Biochemist: The target is a heavy metal-binding protein from Gemmatimonadota, possibly a single domain of it, and the binder is a nanobody.

Target sequence: MPRQRIHVQLDGLVAVHAVRAVWTALGAVPGVLSAEVTMQGAVLEVEGDLDRPALDAALDAAGVSVRSIRVEARVLPIL

Starting nanobody: QVQLQESGGGLVQAGGSLRLSCAAAGRTSSISDMGWFRQAPGKEREFVGTMDLRDGSTYYADSVKGRFIISRDNAKNTVYLQMNSLKPEDTAVYYCAAASGRGSYFRFSFYWGQGTQVTVSS

Predicted starting complex, target first:
């Protein structure tokens, strides 16, 4: 399964009390193996294709919206 | 940089109990929360419960509240999920999950393990 590294710009990410909500939301998105989240957005490691509608719906439920998405071309096979 | 290894899955009769374990390795000193997700056949992976490792407080999904208990060992590198009064609906792959803060309260990373199968028969 190819892995993709996906850069997501987010609006509405405001406070540390949202951590569990974001964790729960990203956990529901198919194929997400890990995520790194900052005030500016998230970098996701995804196995297979990103289900964009699922990501949008999950983050919207957490009070966060997706501003933009960029798939990183340099995500390479595992070691 | 965190690796999670689940264990303890298996086949159990409805009404029975099972205890899952999750060992964390790697950069474990920054882990602030550990918990569990599960994925039933044909469904999305869903939150089960989590523990804040700093104060031990726990939070559970409504569907498991009162039946499942998260605990940890003294080293805080291992968390457990005690599953009581199991129902066929609890059949799923159970994933350990971890969250870590990095350098500040606004940088955190989320990880999920490989999963362990729990099957509850009627």
């Amino acid at each position: 399964m190819p892995r993709q590294r996906i850069h997501v710009q987010l609006d509405g990410l405001v406070a540390v009390h949202a951590v569990r909500a974001v964790w729960t939301a990203l956990g529901a998105v198919p194929g997400v193996l890990s995520a790194e989240v900052t005030m500016q957005g998230a970098v996701l490691e995804v196995e297979g294709d990103l289900d964009r509608p699922a990501l949008d719906a999950a983050l919207d439920a957490a009070g966060v919206s997706v501003r933009s998405i960029r798939v990183e071309a340099r995500v390479l096979p595992i070691l | 940089q965190v690796q999670l290894q689940e264990s303890g899955g298996g086949l159990v009769q409805a009404g029975g109990s099972l205890r899952l374990s999750c060992a964390a390795a790697g950069r474990t000193s920054s882990i602030s929360d550990m918990g569990w997700f599960r994925q039933a056949p044909g469904k999305e992976r869903e939150f089960v419960g989590t523990m804040d490792l700093r104060d031990g407080s726990t939070y559970y999904a409504d569907s498991v509240k009162g039946r499942f208990i998260i605990s940890r060992d003294n080293a805080k590198n291992t968390v457990y999920l005690q599953m009581n009064s199991l129902k066929p609906e609890d059949t799923a792959v159970y994933y350990c999950a971890a969250a870590s803060g990095r350098g500040s309260y606004f940088r955190f990373s989320f990880y999920w393990g490989q999963g362990t199968q729990v099957t509850v028969s009627s």

Where do they meet?

Structural biologist: The site spans a target helix bearing Val19, Arg20 and Trp23, a strand from Leu33 to Thr38, and nearby loops. The nanobody's CDR3 pairs with that strand, while framework and CDR side chains cover the helix. Numbering runs sequentially along each chain, without an antibody scheme. Every structure and outcome here is a computed prediction, not a laboratory measurement.

Biochemist: What do G35R and A98V do in the first step?

Structural biologist: Together they are predicted to weaken binding greatly. The binder's Gly35 in CDR1 and Ala98 in CDR3 only graze target Trp23, and the variant cannot be placed reliably. Arginine may be too bulky there, but the two effects cannot be separated.

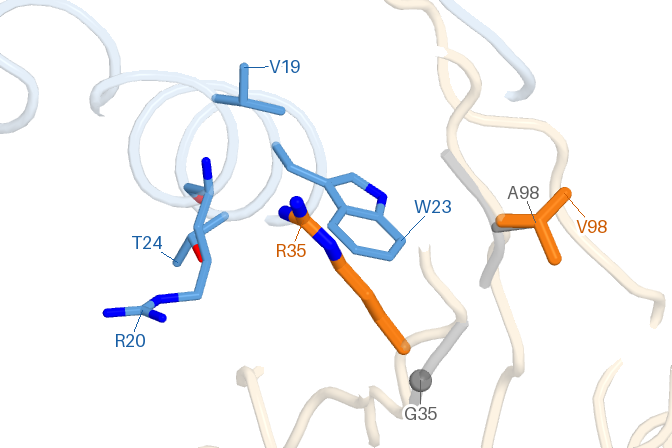
G35R and A98V overlaid on the earlier pose, with old side chains in gray, new ones in orange, and target Val19, Arg20, Trp23 and Thr24 in blue. Here and below, any dashes link polar atoms that lie close in one sampled model; the discussion ignores those that don't recur across predictions.

Biochemist: And G35S with R107T?

Structural biologist: A large predicted loss, with no dependable pose. In the baseline, still the starting design, CDR3's Arg107 forms a salt bridge with target Glu36 and rests against Thr38. Threonine cannot supply that charge, and serine might crowd target Trp23. Either could be responsible.

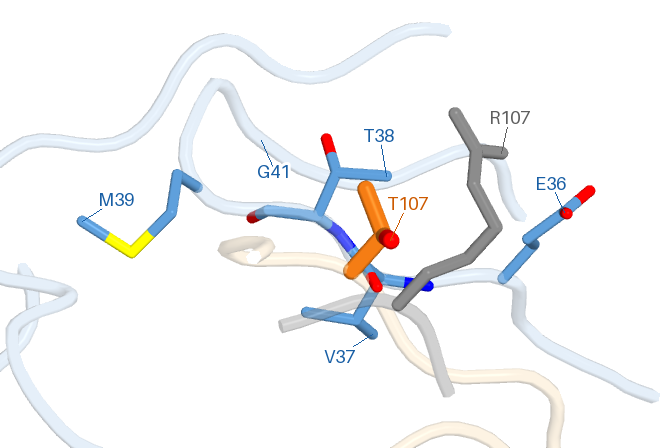
R107T overlaid on the earlier pose, near target Glu36, Val37 and Thr38.

Biochemist: What about A99Q?

Structural biologist: It is predicted to destabilize the complex. Ala99 in CDR3 lies against target Trp23. The variant's placement is uncertain, but a longer side chain ending in a polar amide may be hard to accommodate beside that ring.

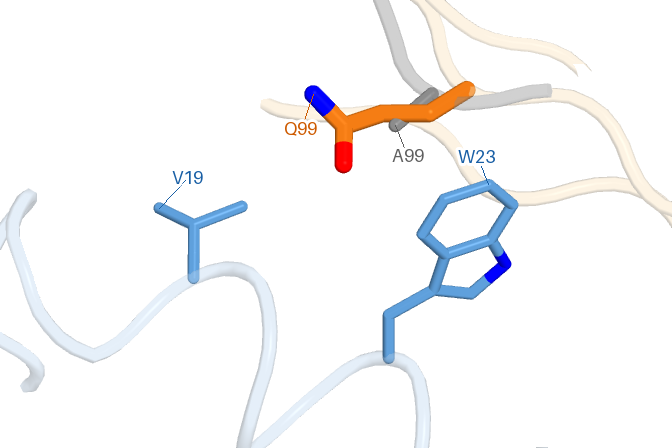
A99Q with target Val19 and Trp23.

Biochemist: How do Y59K and F110M fare?

Structural biologist: Predicted binding weakens, and no clear pose emerges. Tyr59 in CDR2 contacts target Arg20, so lysine could bring like charges together. Phe110 in CDR3 nestles among target Val19, Val22, Trp23, Leu26, Ala35 and Val37, where flexible methionine may fit less snugly. Neither edit is isolated.

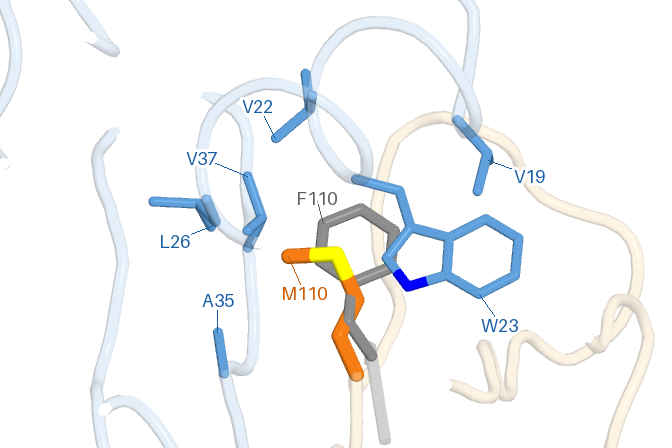
F110M among target Val19, Val22, Trp23, Leu26, Ala35 and Val37.

Biochemist: What happens with F108G?

Structural biologist: The complex is predicted to be strongly destabilized. CDR3's Phe108 touches target Val19 and makes a backbone hydrogen bond with Val37. Glycine could in principle keep that bond, but it removes the ring and loosens the chain, which may explain why the variant has no convincing pose.

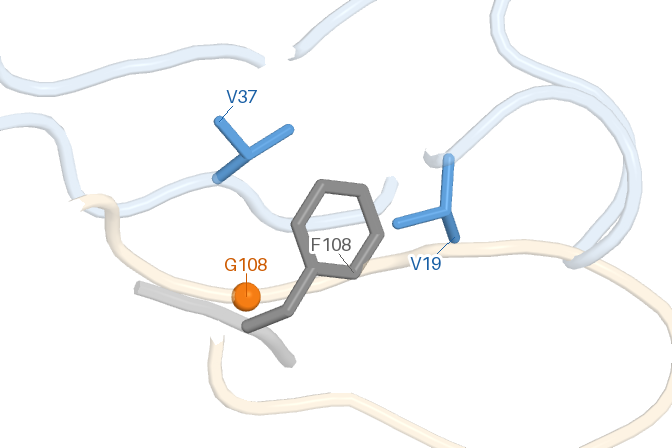
F108G superimposed on the earlier pose, with target Val19 and Val37.

Biochemist: And Y105L with F110Y?

Structural biologist: That pair gives a large predicted loss and an unresolved placement. CDR3's Tyr105 has no consistent target contact, whereas tyrosine at binder position 110 would bring a hydroxyl into mostly nonpolar surroundings. That makes F110Y a suspect, though Y105L could alter the loop's shape.

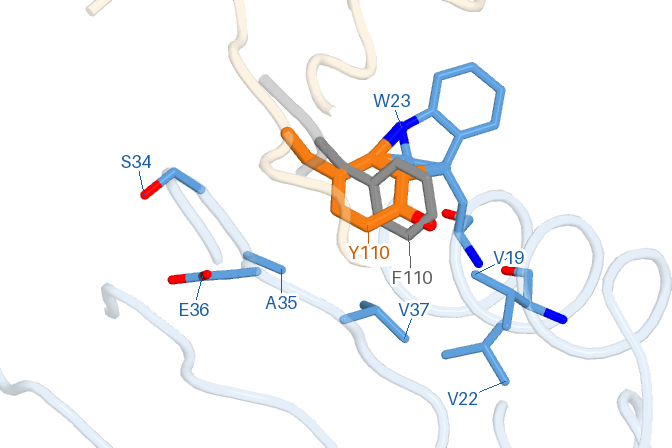
F110Y beside target Val19, Val22, Trp23, Ala35 and Val37.

Biochemist: What does F110D do alone?

Structural biologist: It is predicted to weaken binding sharply. The new contacts cannot be trusted, but aspartate removes the ring bridging the target's helix and strand, and burying its charge there would probably be costly.

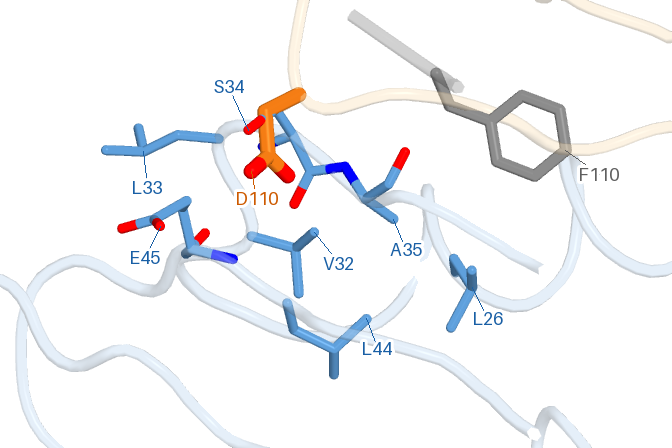
F110D overlaid on the earlier pose, with target Leu26, Val32, Leu33, Ser34 and Ala35.

Biochemist: How about F106W?

Structural biologist: A predicted gain, so this becomes the baseline. Phe106 in CDR3 touches target Ala15 and Met39. Tryptophan keeps both and adds Val19, Val37 and Thr38, suggesting that its larger ring covers more of this largely nonpolar patch. Framework Glu44 also comes to rest on target Ala28.

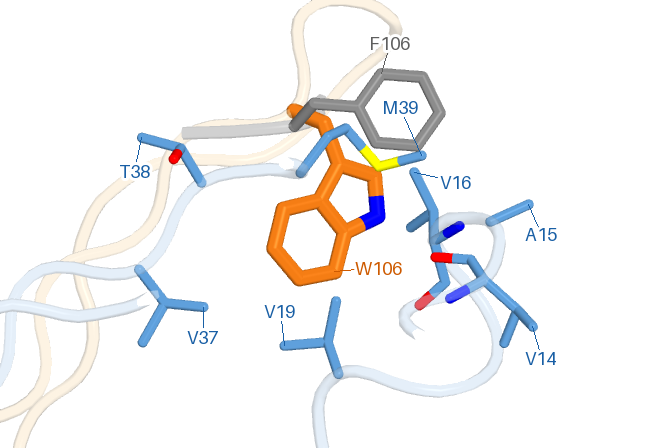
F106W with target Ala15, Val19, Val37, Thr38 and Met39.

Biochemist: What does A99L do on that background?

Structural biologist: It is predicted to weaken binding and is not kept. Leucine retains target Trp23 and reaches Val19, while framework Phe47 loses contact with target Arg20. The added bulk may shift the interface, so a new local contact need not help overall.

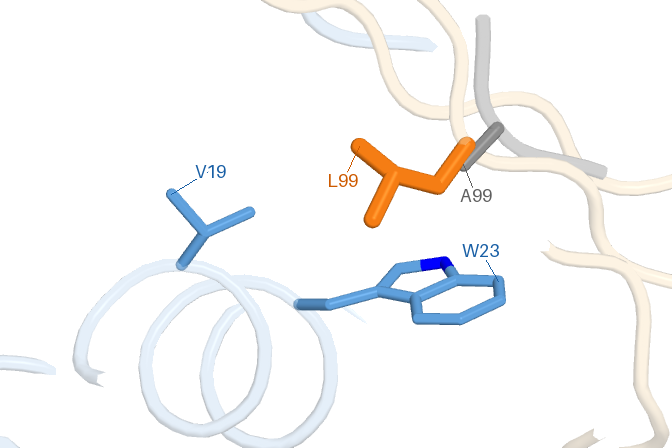
A99L beside target Val19 and Trp23.

Biochemist: And F110N?

Structural biologist: The predicted loss is large, with no reliable pose. Asparagine is neutral, so charge alone seems not to explain the aspartate result. Both lack the broad nonpolar face that binder Phe110 presents to target Val22, Trp23 and their neighbours.

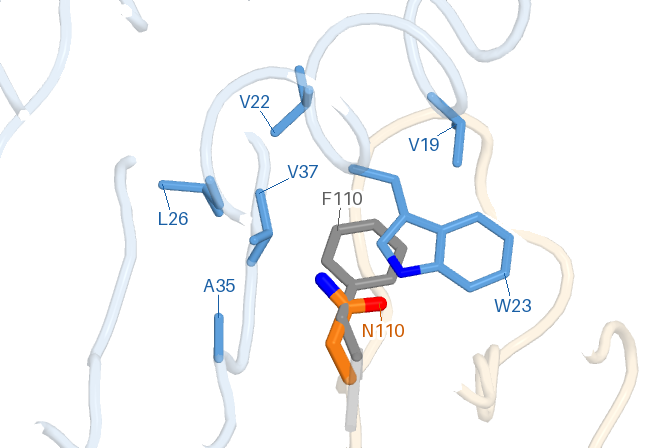
F110N superimposed on the earlier pose, among target Val19, Val22, Trp23 and Leu26.

Biochemist: What comes of D33N?

Structural biologist: It is predicted to destabilize the complex severely. This CDR1 residue touches target Trp23 both before and after, so the contacts offer no explanation. The negative charge may matter, given the positive Arg20 on the same target helix.

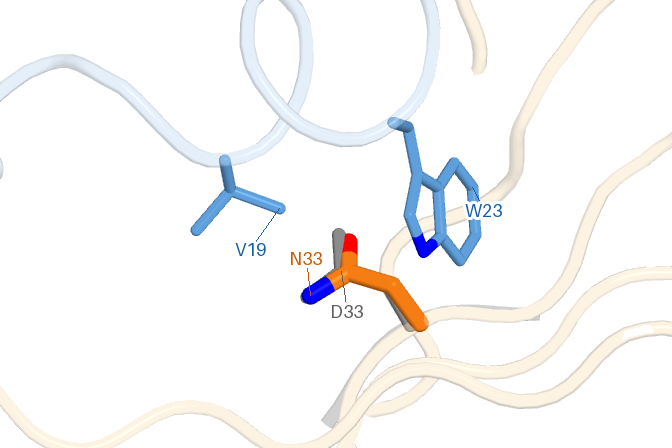
D33N with target Val19 and Trp23.

Biochemist: How does A98V fare by itself?

Structural biologist: It is predicted to strengthen binding, and joins Trp106 in the baseline. Valine, like alanine, only brushes target Trp23, so any benefit may be indirect, perhaps through supporting CDR3. This points toward G35R as the problem in the first step, although the background differs.

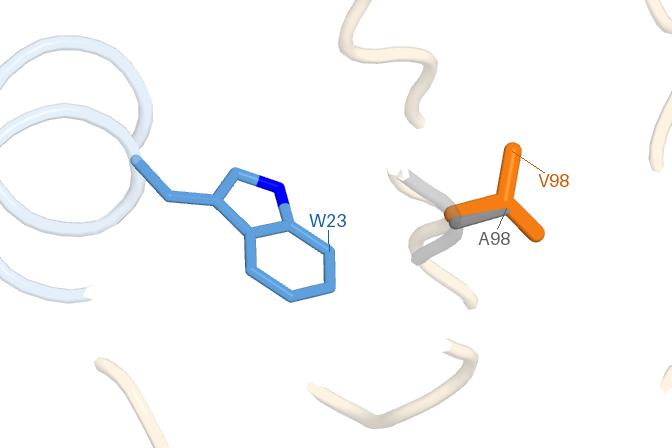
A98V near target Trp23.

Biochemist: What about A99L together with W106Y?

Structural biologist: The pair is predicted to stabilize the complex, and both edits enter the baseline. Leu99 again adds target Val19 to its Trp23 contact. Trp106 had touched target Ala15, His17 and Met39 and hydrogen-bonded to the Ala15 backbone; Tyr106 keeps only Met39, now with a backbone-to-backbone hydrogen bond.

Elsewhere, binder Thr50, Tyr105 and Phe108 pick up target Trp23, Val16 and Val14, respectively. Binder Phe47 loses target Arg20, and Phe110 loses its packing against target Ala35 and Val37. Since A99L was unfavorable earlier, its effect may depend on Val98 or Tyr106, and neither new edit can take sole credit.

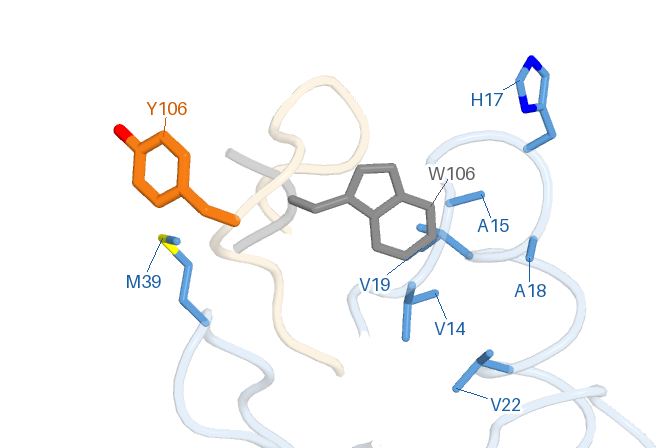
W106Y with target Ala15, His17, Val19 and Met39.

Biochemist: And D33L with F108Y?

Structural biologist: Predicted binding falls steeply. In this baseline, binder Asp33 forms a salt bridge with target Arg20; leucine touches Arg20 and Trp23 but cannot pair charges. Tyr108 keeps target Val19 and the backbone bond to Val37, but no longer packs against Val14 or Val37. Other contacts shift too, and a new hydrogen bond from binder Ser109 to target Glu36 apparently does not compensate.

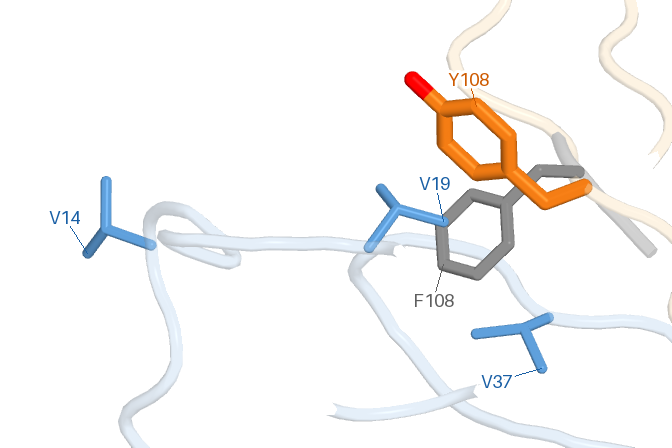
F108Y with target Val14, Val19 and Val37.

Biochemist: What does F110I do?

Structural biologist: It brings a large predicted loss. Isoleucine keeps the backbone bond to target Ala35 and touches Ala35 and Trp23, but gives up Val19, Val22 and Leu26. Although binder Phe108 picks up Val22, a shorter, branched side chain seems unable to fill the ring's space.

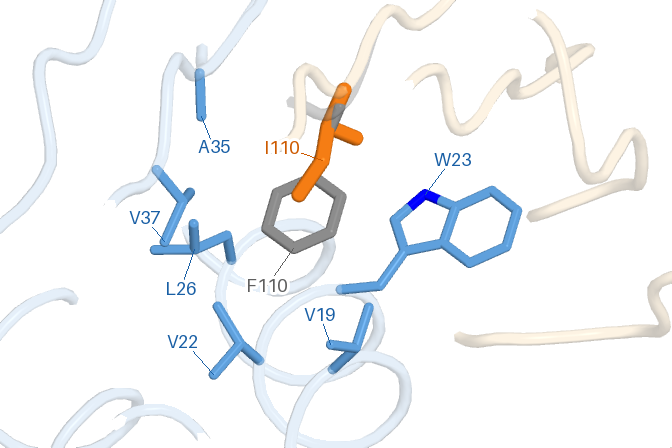
F110I among target Val19, Val22, Trp23, Leu26 and Ala35.

Biochemist: And F108Y alone?

Structural biologist: It is predicted to weaken binding. Tyrosine trades packing against target Val14 and Val37 for Val16, keeping Val19 and the backbone bond, so its hydroxyl may displace the ring. Binder Phe110 regains packing on the target strand, while Glu44 and Ser109 lose contacts. The drop is smaller than with D33L included, suggesting that replacing Asp33 carries its own cost.

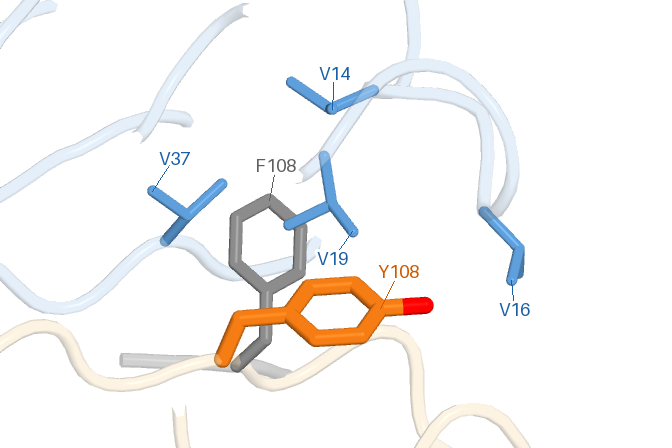
F108Y beside target Val14, Val16, Val19 and Val37.

Biochemist: Which design comes out best overall?

Structural biologist: The one carrying A98V, A99L and F106Y, which has a confidently modelled interface and a large predicted gain over the start.

Final sequence: QVQLQESGGGLVQAGGSLRLSCAAAGRTSSISDMGWFRQAPGKEREFVGTMDLRDGSTYYADSVKGRFIISRDNAKNTVYLQMNSLKPEDTAVYYCAVLSGRGSYYRFSFYWGQGTQVTVSS

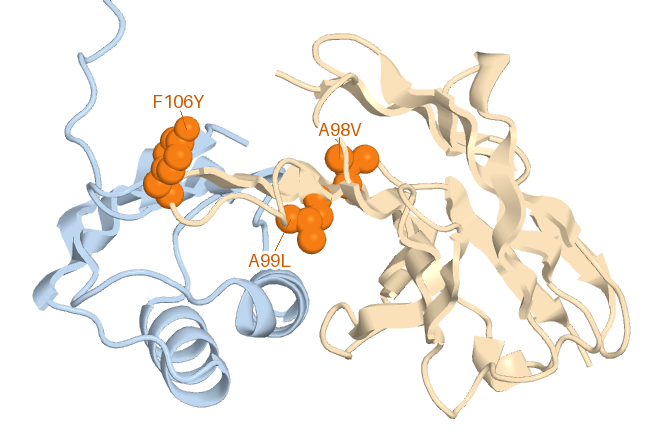
The whole final complex, with the target in pale blue, the binder in pale orange, and the side chains changed by A98V, A99L and F106Y as orange spheres.

Biochemist: So what does this target want from a binder?

Structural biologist: The predictions favor a CDR3 whose backbone pairs with target Ala35, Val37 and Met39 while aromatic side chains cover the adjoining nonpolar surface. Phenylalanine is preferred over everything tried at binder positions 108 and 110. Position 106 accepts tryptophan, or tyrosine alongside Leu99, and valine is favored at 98. Framework Phe37 and Trp112 also lie against target Trp23, though no edit tests them.

Among charged residues, the models favor keeping binder Asp33, which joins Asp52 in pairing with target Arg20. They argue against short or polar replacements at binder position 110, glycine or tyrosine at 108, glutamine at 99 and, less conclusively, enlarging Gly35. Leucine at 99 is favored only in the company of Val98 and Tyr106, so those residues are best carried together.